# A minibinder for ribonuclease VapC

This site on ribonuclease VapC from Pseudomonadota posed a problem of mixed chemistry. Nonpolar and aromatic side chains lay beside acids, bases and exposed backbone, so a binder had to cover greasy surface without leaving the neighbouring polar groups short of partners.

Target sequence: MLIDTDVLIWLAKNNANAQKLLLNQHAKYLSAVTYMEMLQGMRNKQEMHAFLKHLPAYNYNILPINEQISQTACQLVADYALSHAMQMGDALIASTALHHGLPLFSANHKHFGFIDGLQLQKFCV

Starting binder, 67 residues: SLSDEDRETLATFFFRRIFERRGVDDPDVREAIRARYGIEAEEFERRFEEWRARGGTDWAEFVRQFQ

Predicted complex (target, then binder):
Amino acid sequence: MLIDTDVLIWLAKNNANAQKLLLNQHAKYLSAVTYMEMLQGMRNKQEMHAFLKHLPAYNYNILPINEQISQTACQLVADYALSHAMQMGDALIASTALHHGLPLFSANHKHFGFIDGLQLQKFCV
Amino acid sequence: SLSDEDRETLATFFFRRIFERRGVDDPDVREAIRARYGIEAEEFERRFEEWRARGGTDWAEFVRQFQ
């Protein structure tokens, strides 16, 4: 499954089911967008080092933005910017999920629910 | 595996990120404030705004008052 930024934060925050998922070795996927958004939030090297250890410890896999993902994201913004105020980051996350045929876990149905072909699964905190 | 120090660093970091992205009007953020710091979201926000108005930048120092 592909996990968007807010879900990653909630999964790591600490509830019984999220802790079980985080402690399991089941593969979890992040887009490059989510990875970069987390890095941009760092305030010091201690946070950075702890986060970089966290990813392999809980079997998070970072999916790169490739040429096809970039092209799909451009099309999604072109199609939905005026109608849904689609943001670049959300377009790249959705395109990553579409390209890999992965369900997208999101707490933000409003950001993704209009996208054809996207396997959107709602995350409840 | 992560040390206890690393786990606490990440927990503090993740909470800061969701608070910054969603704000206190989000019901899940409100629950997280109560669960993690034992205070109501309105009081947490008031102390956050006061701390920021004083030029606060050290999040770990800010949240230490709730421990």

Every structure here was predicted and every binding outcome inferred from those predictions, with nothing measured. Each mutant was built on the current lead and compared with it, beginning with the starting binder.

## Helix 1 and the helix 2 flank

The first mutant carried I18V, in binder helix 1, where the isoleucine packed against target D6, I9 and W10. Following this change, the complex showed impaired predicted binding. The mutant could not be placed with confidence. Valine is a carbon shorter and may have filled this patch less well.

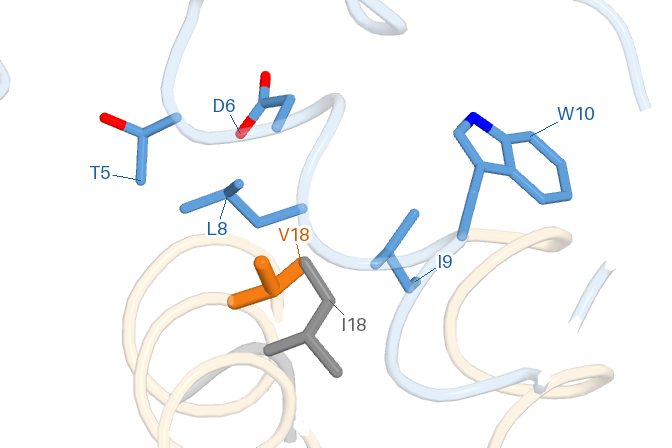
I18V near target D6, I9 and W10, with the old side chain gray, the new one orange and target residues blue. Throughout, dashed lines are the polar contacts of just the one model drawn; the text counts only contacts that most of the models share.

R16I and A32R came together. Binder R16, in helix 1, formed a salt bridge with target E47, hydrogen-bonded to the G41 backbone and lay against the like-charged R43; binder A32, in helix 2, touched target W10 and K13. The model said the pair greatly weakened the interface, and it offered no reliable pose. Isoleucine cannot supply arginine's polar bonds, and a bulky cation beside target K13 could also have been costly.

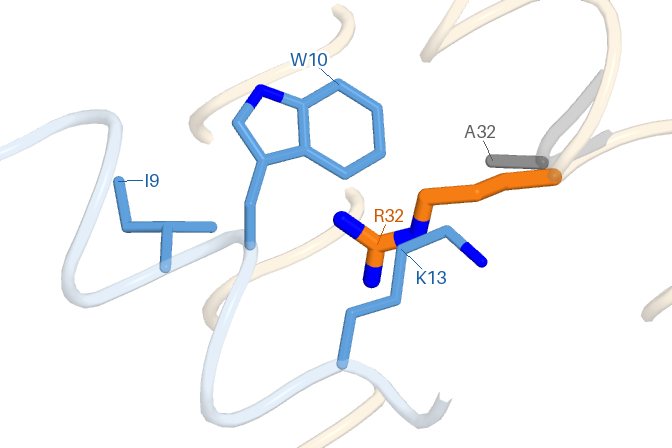
A32R near target I9, W10 and K13, overlaid on the lead's pose.

R21Y replaced a helix 1 arginine that packed on target T5 and paired with target D6. What followed for predicted binding was severe impairment. With the pose uncertain, a plausible reason was that a neutral ring could not offset the aspartate's charge.

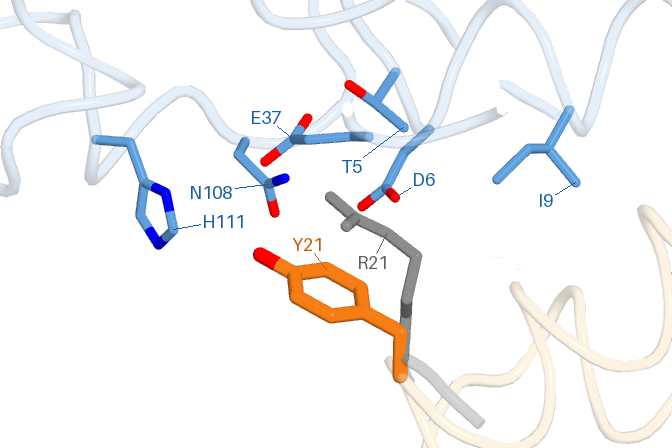
R21Y near target T5, D6 and E37, overlaid on the lead's pose.

D28W and A32Q enlarged two helix 2 residues that touched target W10, with D28 also reaching target V125 and A32 target K13. Per the model, binding moved downward relative to the current lead. No dependable pose emerged, and either larger side chain might have crowded the tryptophan.

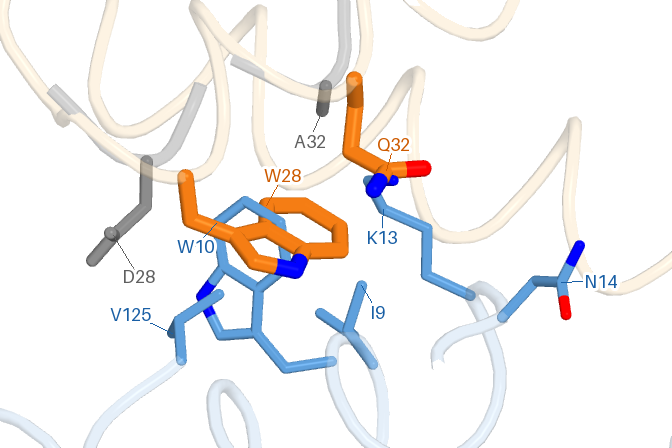
D28W and A32Q near target W10, K13 and V125, overlaid on the lead's pose.

R17M changed a helix 1 residue that lay against target I9 and G41 and hydrogen-bonded to the E37 backbone. It left the binder's predicted hold looser and its placement unclear. Methionine resembles arginine's flexible stem but lacks its charged, hydrogen-bonding tip, which may have been the loss that mattered.

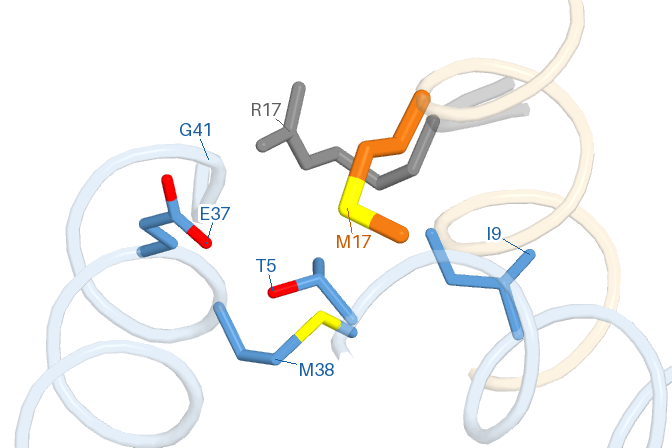
R17M near target I9, E37 and G41, overlaid on the lead's pose.

R16F was paired with D28S, replacing the binder's partner for target E47 and G41 and shortening its contact with target W10 and V125. Following these changes, the complex showed badly impaired predicted binding and no settled arrangement. Both nonpolar replacements of R16 had now fared poorly, consistent with a need for its polar bonds, though neither was tested alone.

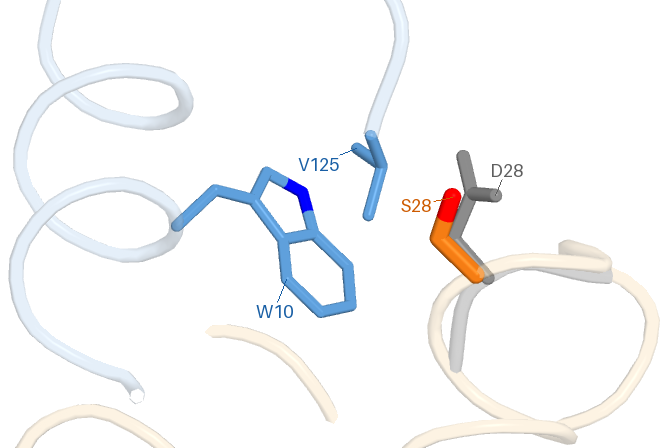
D28S near target W10 and V125, overlaid on the lead's pose.

R17L returned to the arginine beside target I9, E37 and G41, together with W59F in helix 4, where the tryptophan had no steady target contact. The model said the pair weakened the interface. The pose was again unreliable. Leucine, like methionine, cannot bond to backbone through its side chain, although W59F might also have affected the binder's fold.

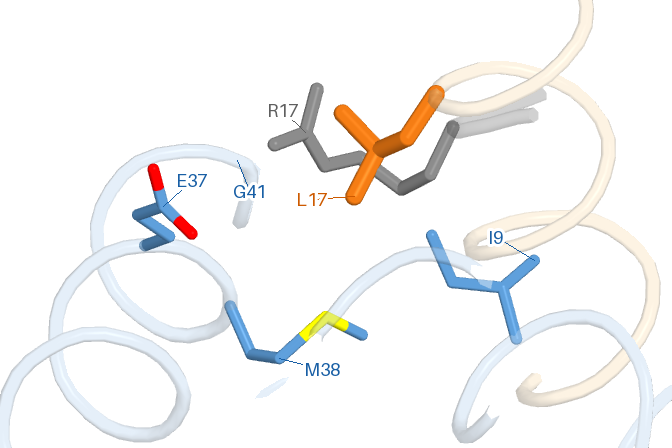
R17L near target I9, E37 and G41, overlaid on the lead's pose.

## The binder's N-terminal end

L2K and L10F replaced two leucines. Binder L2, in the opening loop, rested on target K53 and H54, and L10, in helix 1, on target A50, F51 and H54. What followed for predicted binding was a large impairment, with no trustworthy pose. The new lysine might have been repelled by target K53, or the phenyl ring might have been too large for leucine's place.

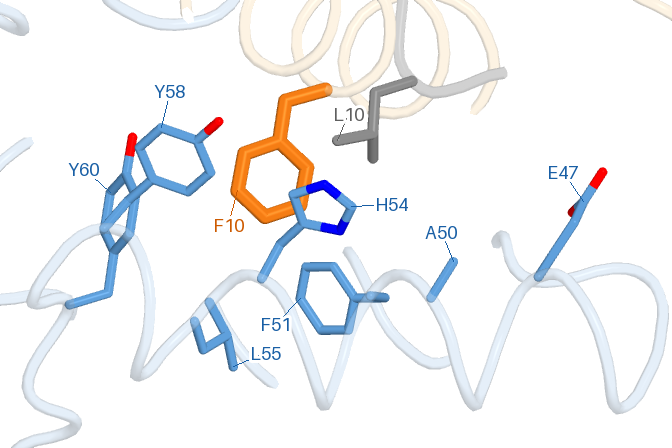
L10F near target A50, F51 and H54.

The next mutant combined D6L and D28E. Binder D6, in helix 1, packed on target A50 and formed a salt bridge with K53, while binder D28 lay against target W10 and V125. Per the model, binding moved sharply downward. The complex was poorly defined; losing the acid opposite K53 was a likely cost, but D28E could have contributed.

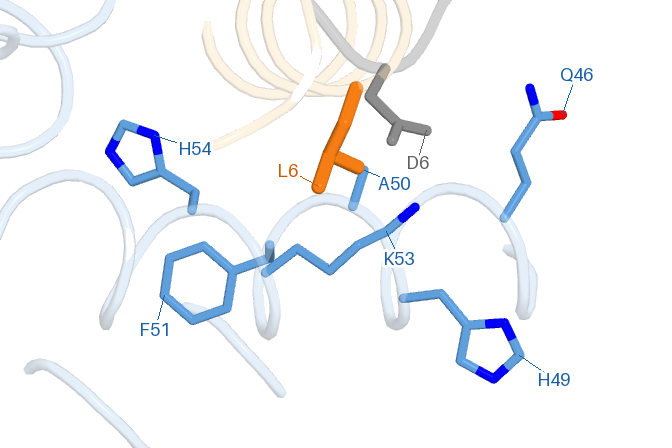
D6L near target A50 and K53, overlaid on the lead's pose.

D6E lengthened that same binder aspartate, beside target A50 and K53, by one methylene. It left the predicted hold much tighter. The glutamate kept the salt bridge and the A50 contact, packed along K53 and hydrogen-bonded to target H49, suggesting that extra reach let the same charge engage more of this rim.

Elsewhere, the binder's S1 backbone bonded to target K53 and its R22 to target N108, while binder F13 lost touch with target G41 and R17 lost its bond to the E37 backbone. This mutant became the current lead.

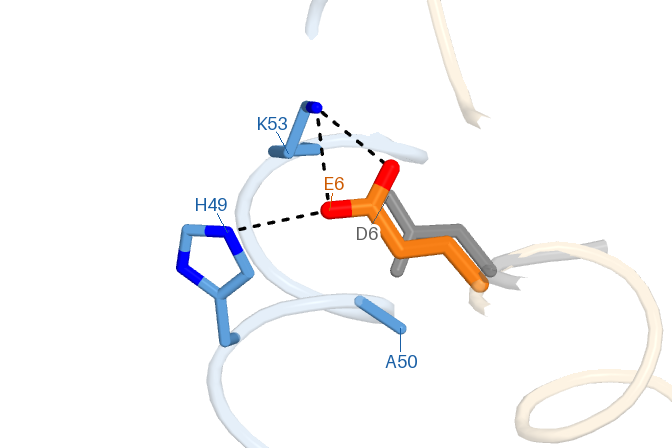
D6E near target H49, A50 and K53.

## Around target D6 and W10

I18L and R22H were made together in helix 1. Binder I18 packed on target D6, I9 and W10, and R22 formed a salt bridge with target D6 and a hydrogen bond with N108. Following these changes, the complex showed impaired predicted binding. Leucine kept I9 and W10 but missed the aspartate. Histidine hydrogen-bonded to that aspartate but gave up the salt bridge and N108, and binder D28 and V29 lost contact with target V125 and W10, respectively. The weaker charge pairing was one possible cause.

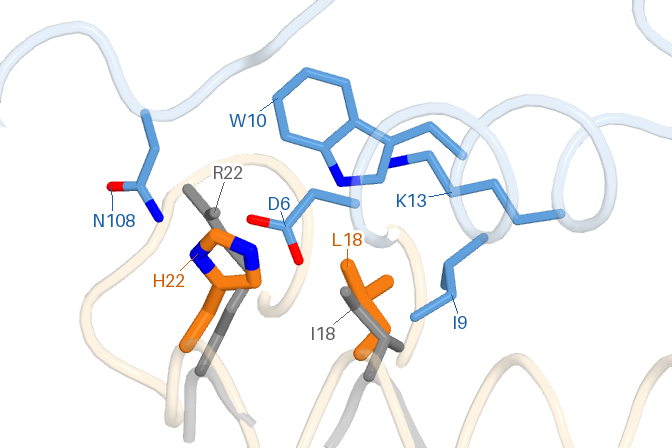
I18L and R22H near target D6, I9, W10 and N108.

R22H was then made alone, again replacing the partner of target D6 and N108. The model said it weakened the interface. The histidine only grazed target D6 and W10, and binder I18 slipped off the aspartate. A shorter, mostly neutral side chain seemed a poor substitute for arginine here. Since this change was harmful by itself, the effect of I18L remained unresolved.

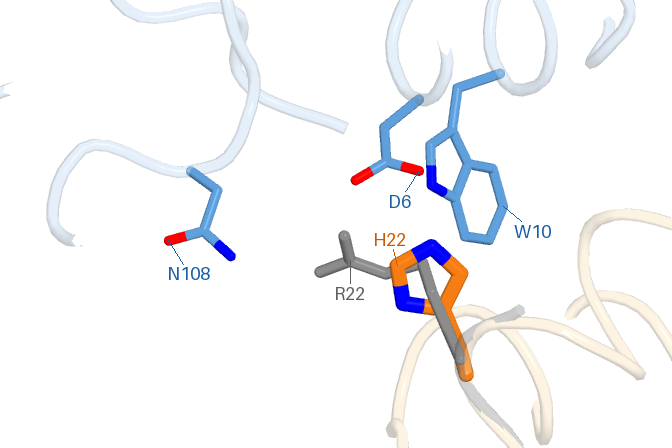
R22H near target D6, W10 and N108.

## The nonpolar face of helix 1 and its rims

F14M altered a helix 1 residue seated against target I9, A12, M38 and F51, and A35E altered a helix 2 residue with no steady target contact. What followed for predicted binding was enhancement. Methionine kept the phenylalanine's partners, the new glutamate formed a salt bridge with target K13, and binder E6 now packed on target H49. A more flexible fit, the added charge pair or both could have helped. Both changes passed into the current lead.

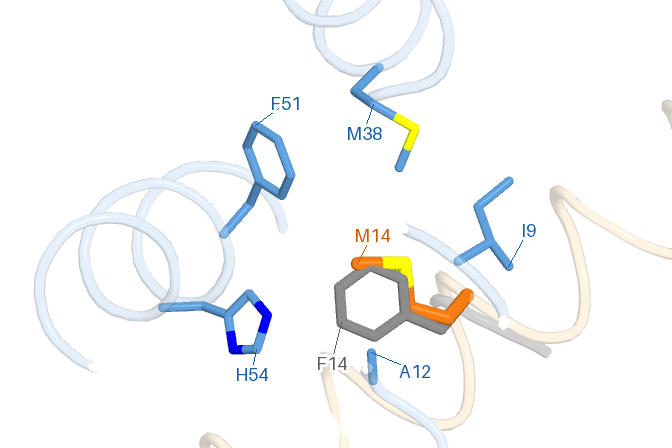
F14M near target I9, A12, M38 and F51.

L2I swapped the loop leucine on target K53 and H54 for its isomer. Per the model, binding moved steeply downward. Yet isoleucine kept those partners and also reached target A57 and Y58. The contacts did not explain the result, and touching more of the target was no guarantee of a better design.

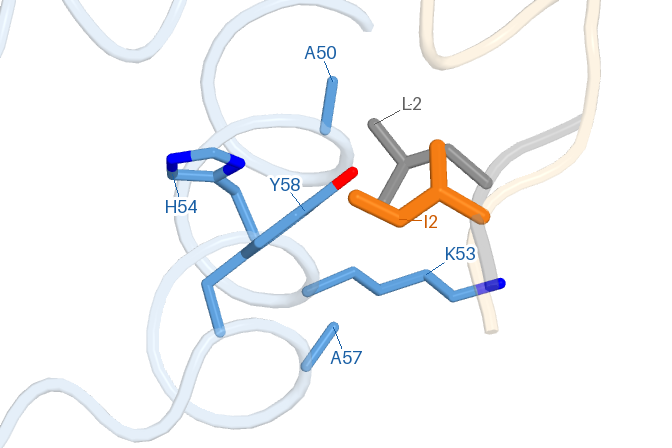
L2I near target K53, H54, A57 and Y58.

F13L shrank the helix 1 ring that packed on target M38, M42 and E47, while E35V removed the acid paired with target K13. Together they left the predicted hold far looser, with no convincing pose. Reduced nonpolar coverage and the missing salt bridge were both plausible causes.

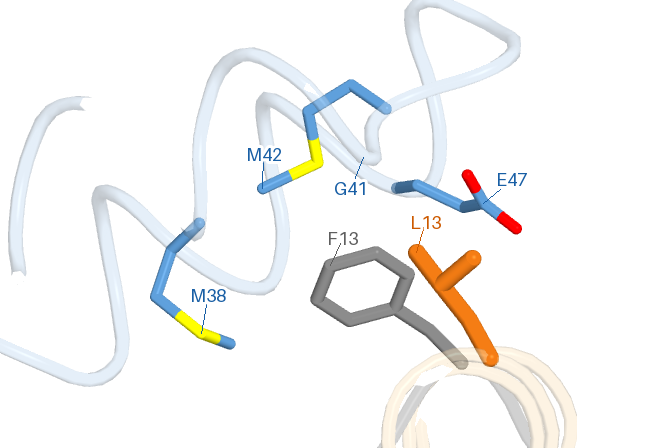
F13L near target M38, M42 and E47, overlaid on the lead's pose.

F13Y added a hydroxyl to that same ring beside target M38, M42 and E47. It came with F15M, at a helix 1 position without steady target contact. Following these changes, the complex showed improved predicted binding. Tyrosine kept the packing, added target G41 and hydrogen-bonded to the M38 backbone, while M15 only brushed target K13. The anchored ring offered the more direct explanation, though it was not tested separately. The current lead took on both changes.

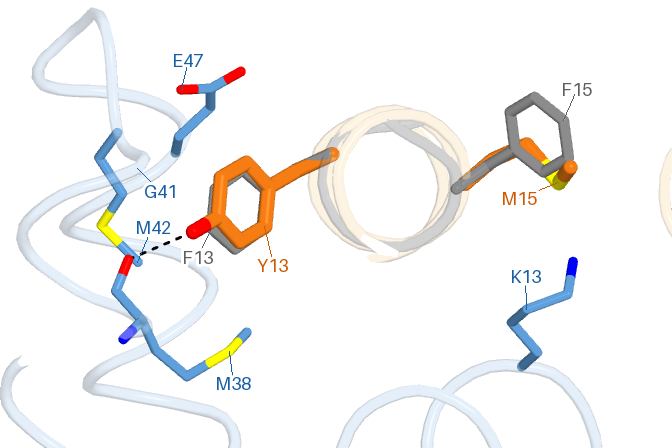
F13Y and F15M near target K13, M38, G41, M42 and E47.

E6Q and D28Y replaced two binder acids. E6 engaged target H49 and K53, and D28 lay against target W10 and V125. The model said the pair greatly weakened the interface, and the binder's position became uncertain. Glutamine has glutamate's reach without its charge, so the result fitted a need for the K53 salt bridge, but the bulky tyrosine could equally have been responsible.

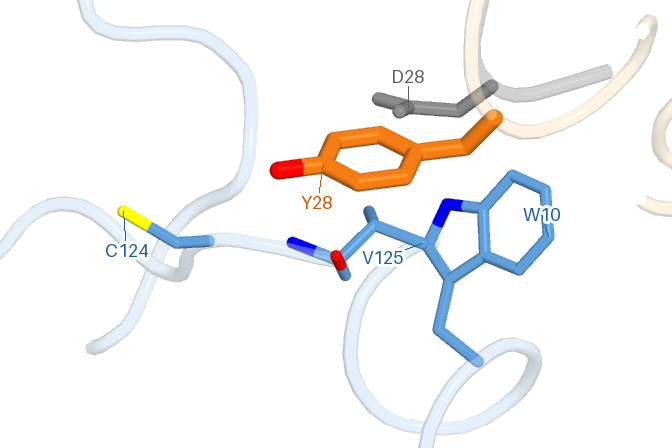
D28Y near target W10, C124 and V125, overlaid on the lead's pose.

## The whole interface

The best design carried D6E, F13Y, F14M, F15M and A35E. It was predicted to bind far better than the starting binder, with a confidently modelled interface. The bonds from binder E35 to target K13 and from R22 to N108 were not steady features of this complex.

Final binder: SLSDEERETLATYMMRRIFERRGVDDPDVREAIRERYGIEAEEFERRFEEWRARGGTDWAEFVRQFQ

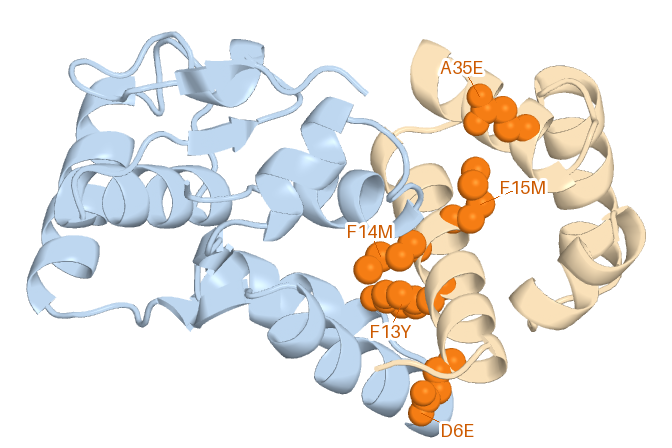
The final complex, with the target pale blue, the binder pale orange and side chains that differ from the start as orange spheres.

## What this target wants

The predictions favored a helix 1 with a nonpolar face and charged edges. Binder L10, M14 and I18 covered the surface running from target H54 and F51 through M38 to I9 and W10. Position 13 suited an aromatic ring, with tyrosine also able to bond to the target's M38 backbone.

At the edges, the clearest gain came from glutamate at binder position 6, facing target H49 and K53. Arginine was favored at binder positions 21 and 22, opposite target D6, and at 16 and 17, where it bonded to target backbone and, at 16, paired with E47. Binder E20 complemented target R43, while D28, V29 and A32 lay against target W10.

The predictions argued against replacing those arginines with nonpolar or largely neutral residues, and against even the conservative L2I and I18V. Removing the charge at binder position 6, enlarging L10 or A32, and replacing D28 also looked unfavorable, though that evidence came only from paired changes.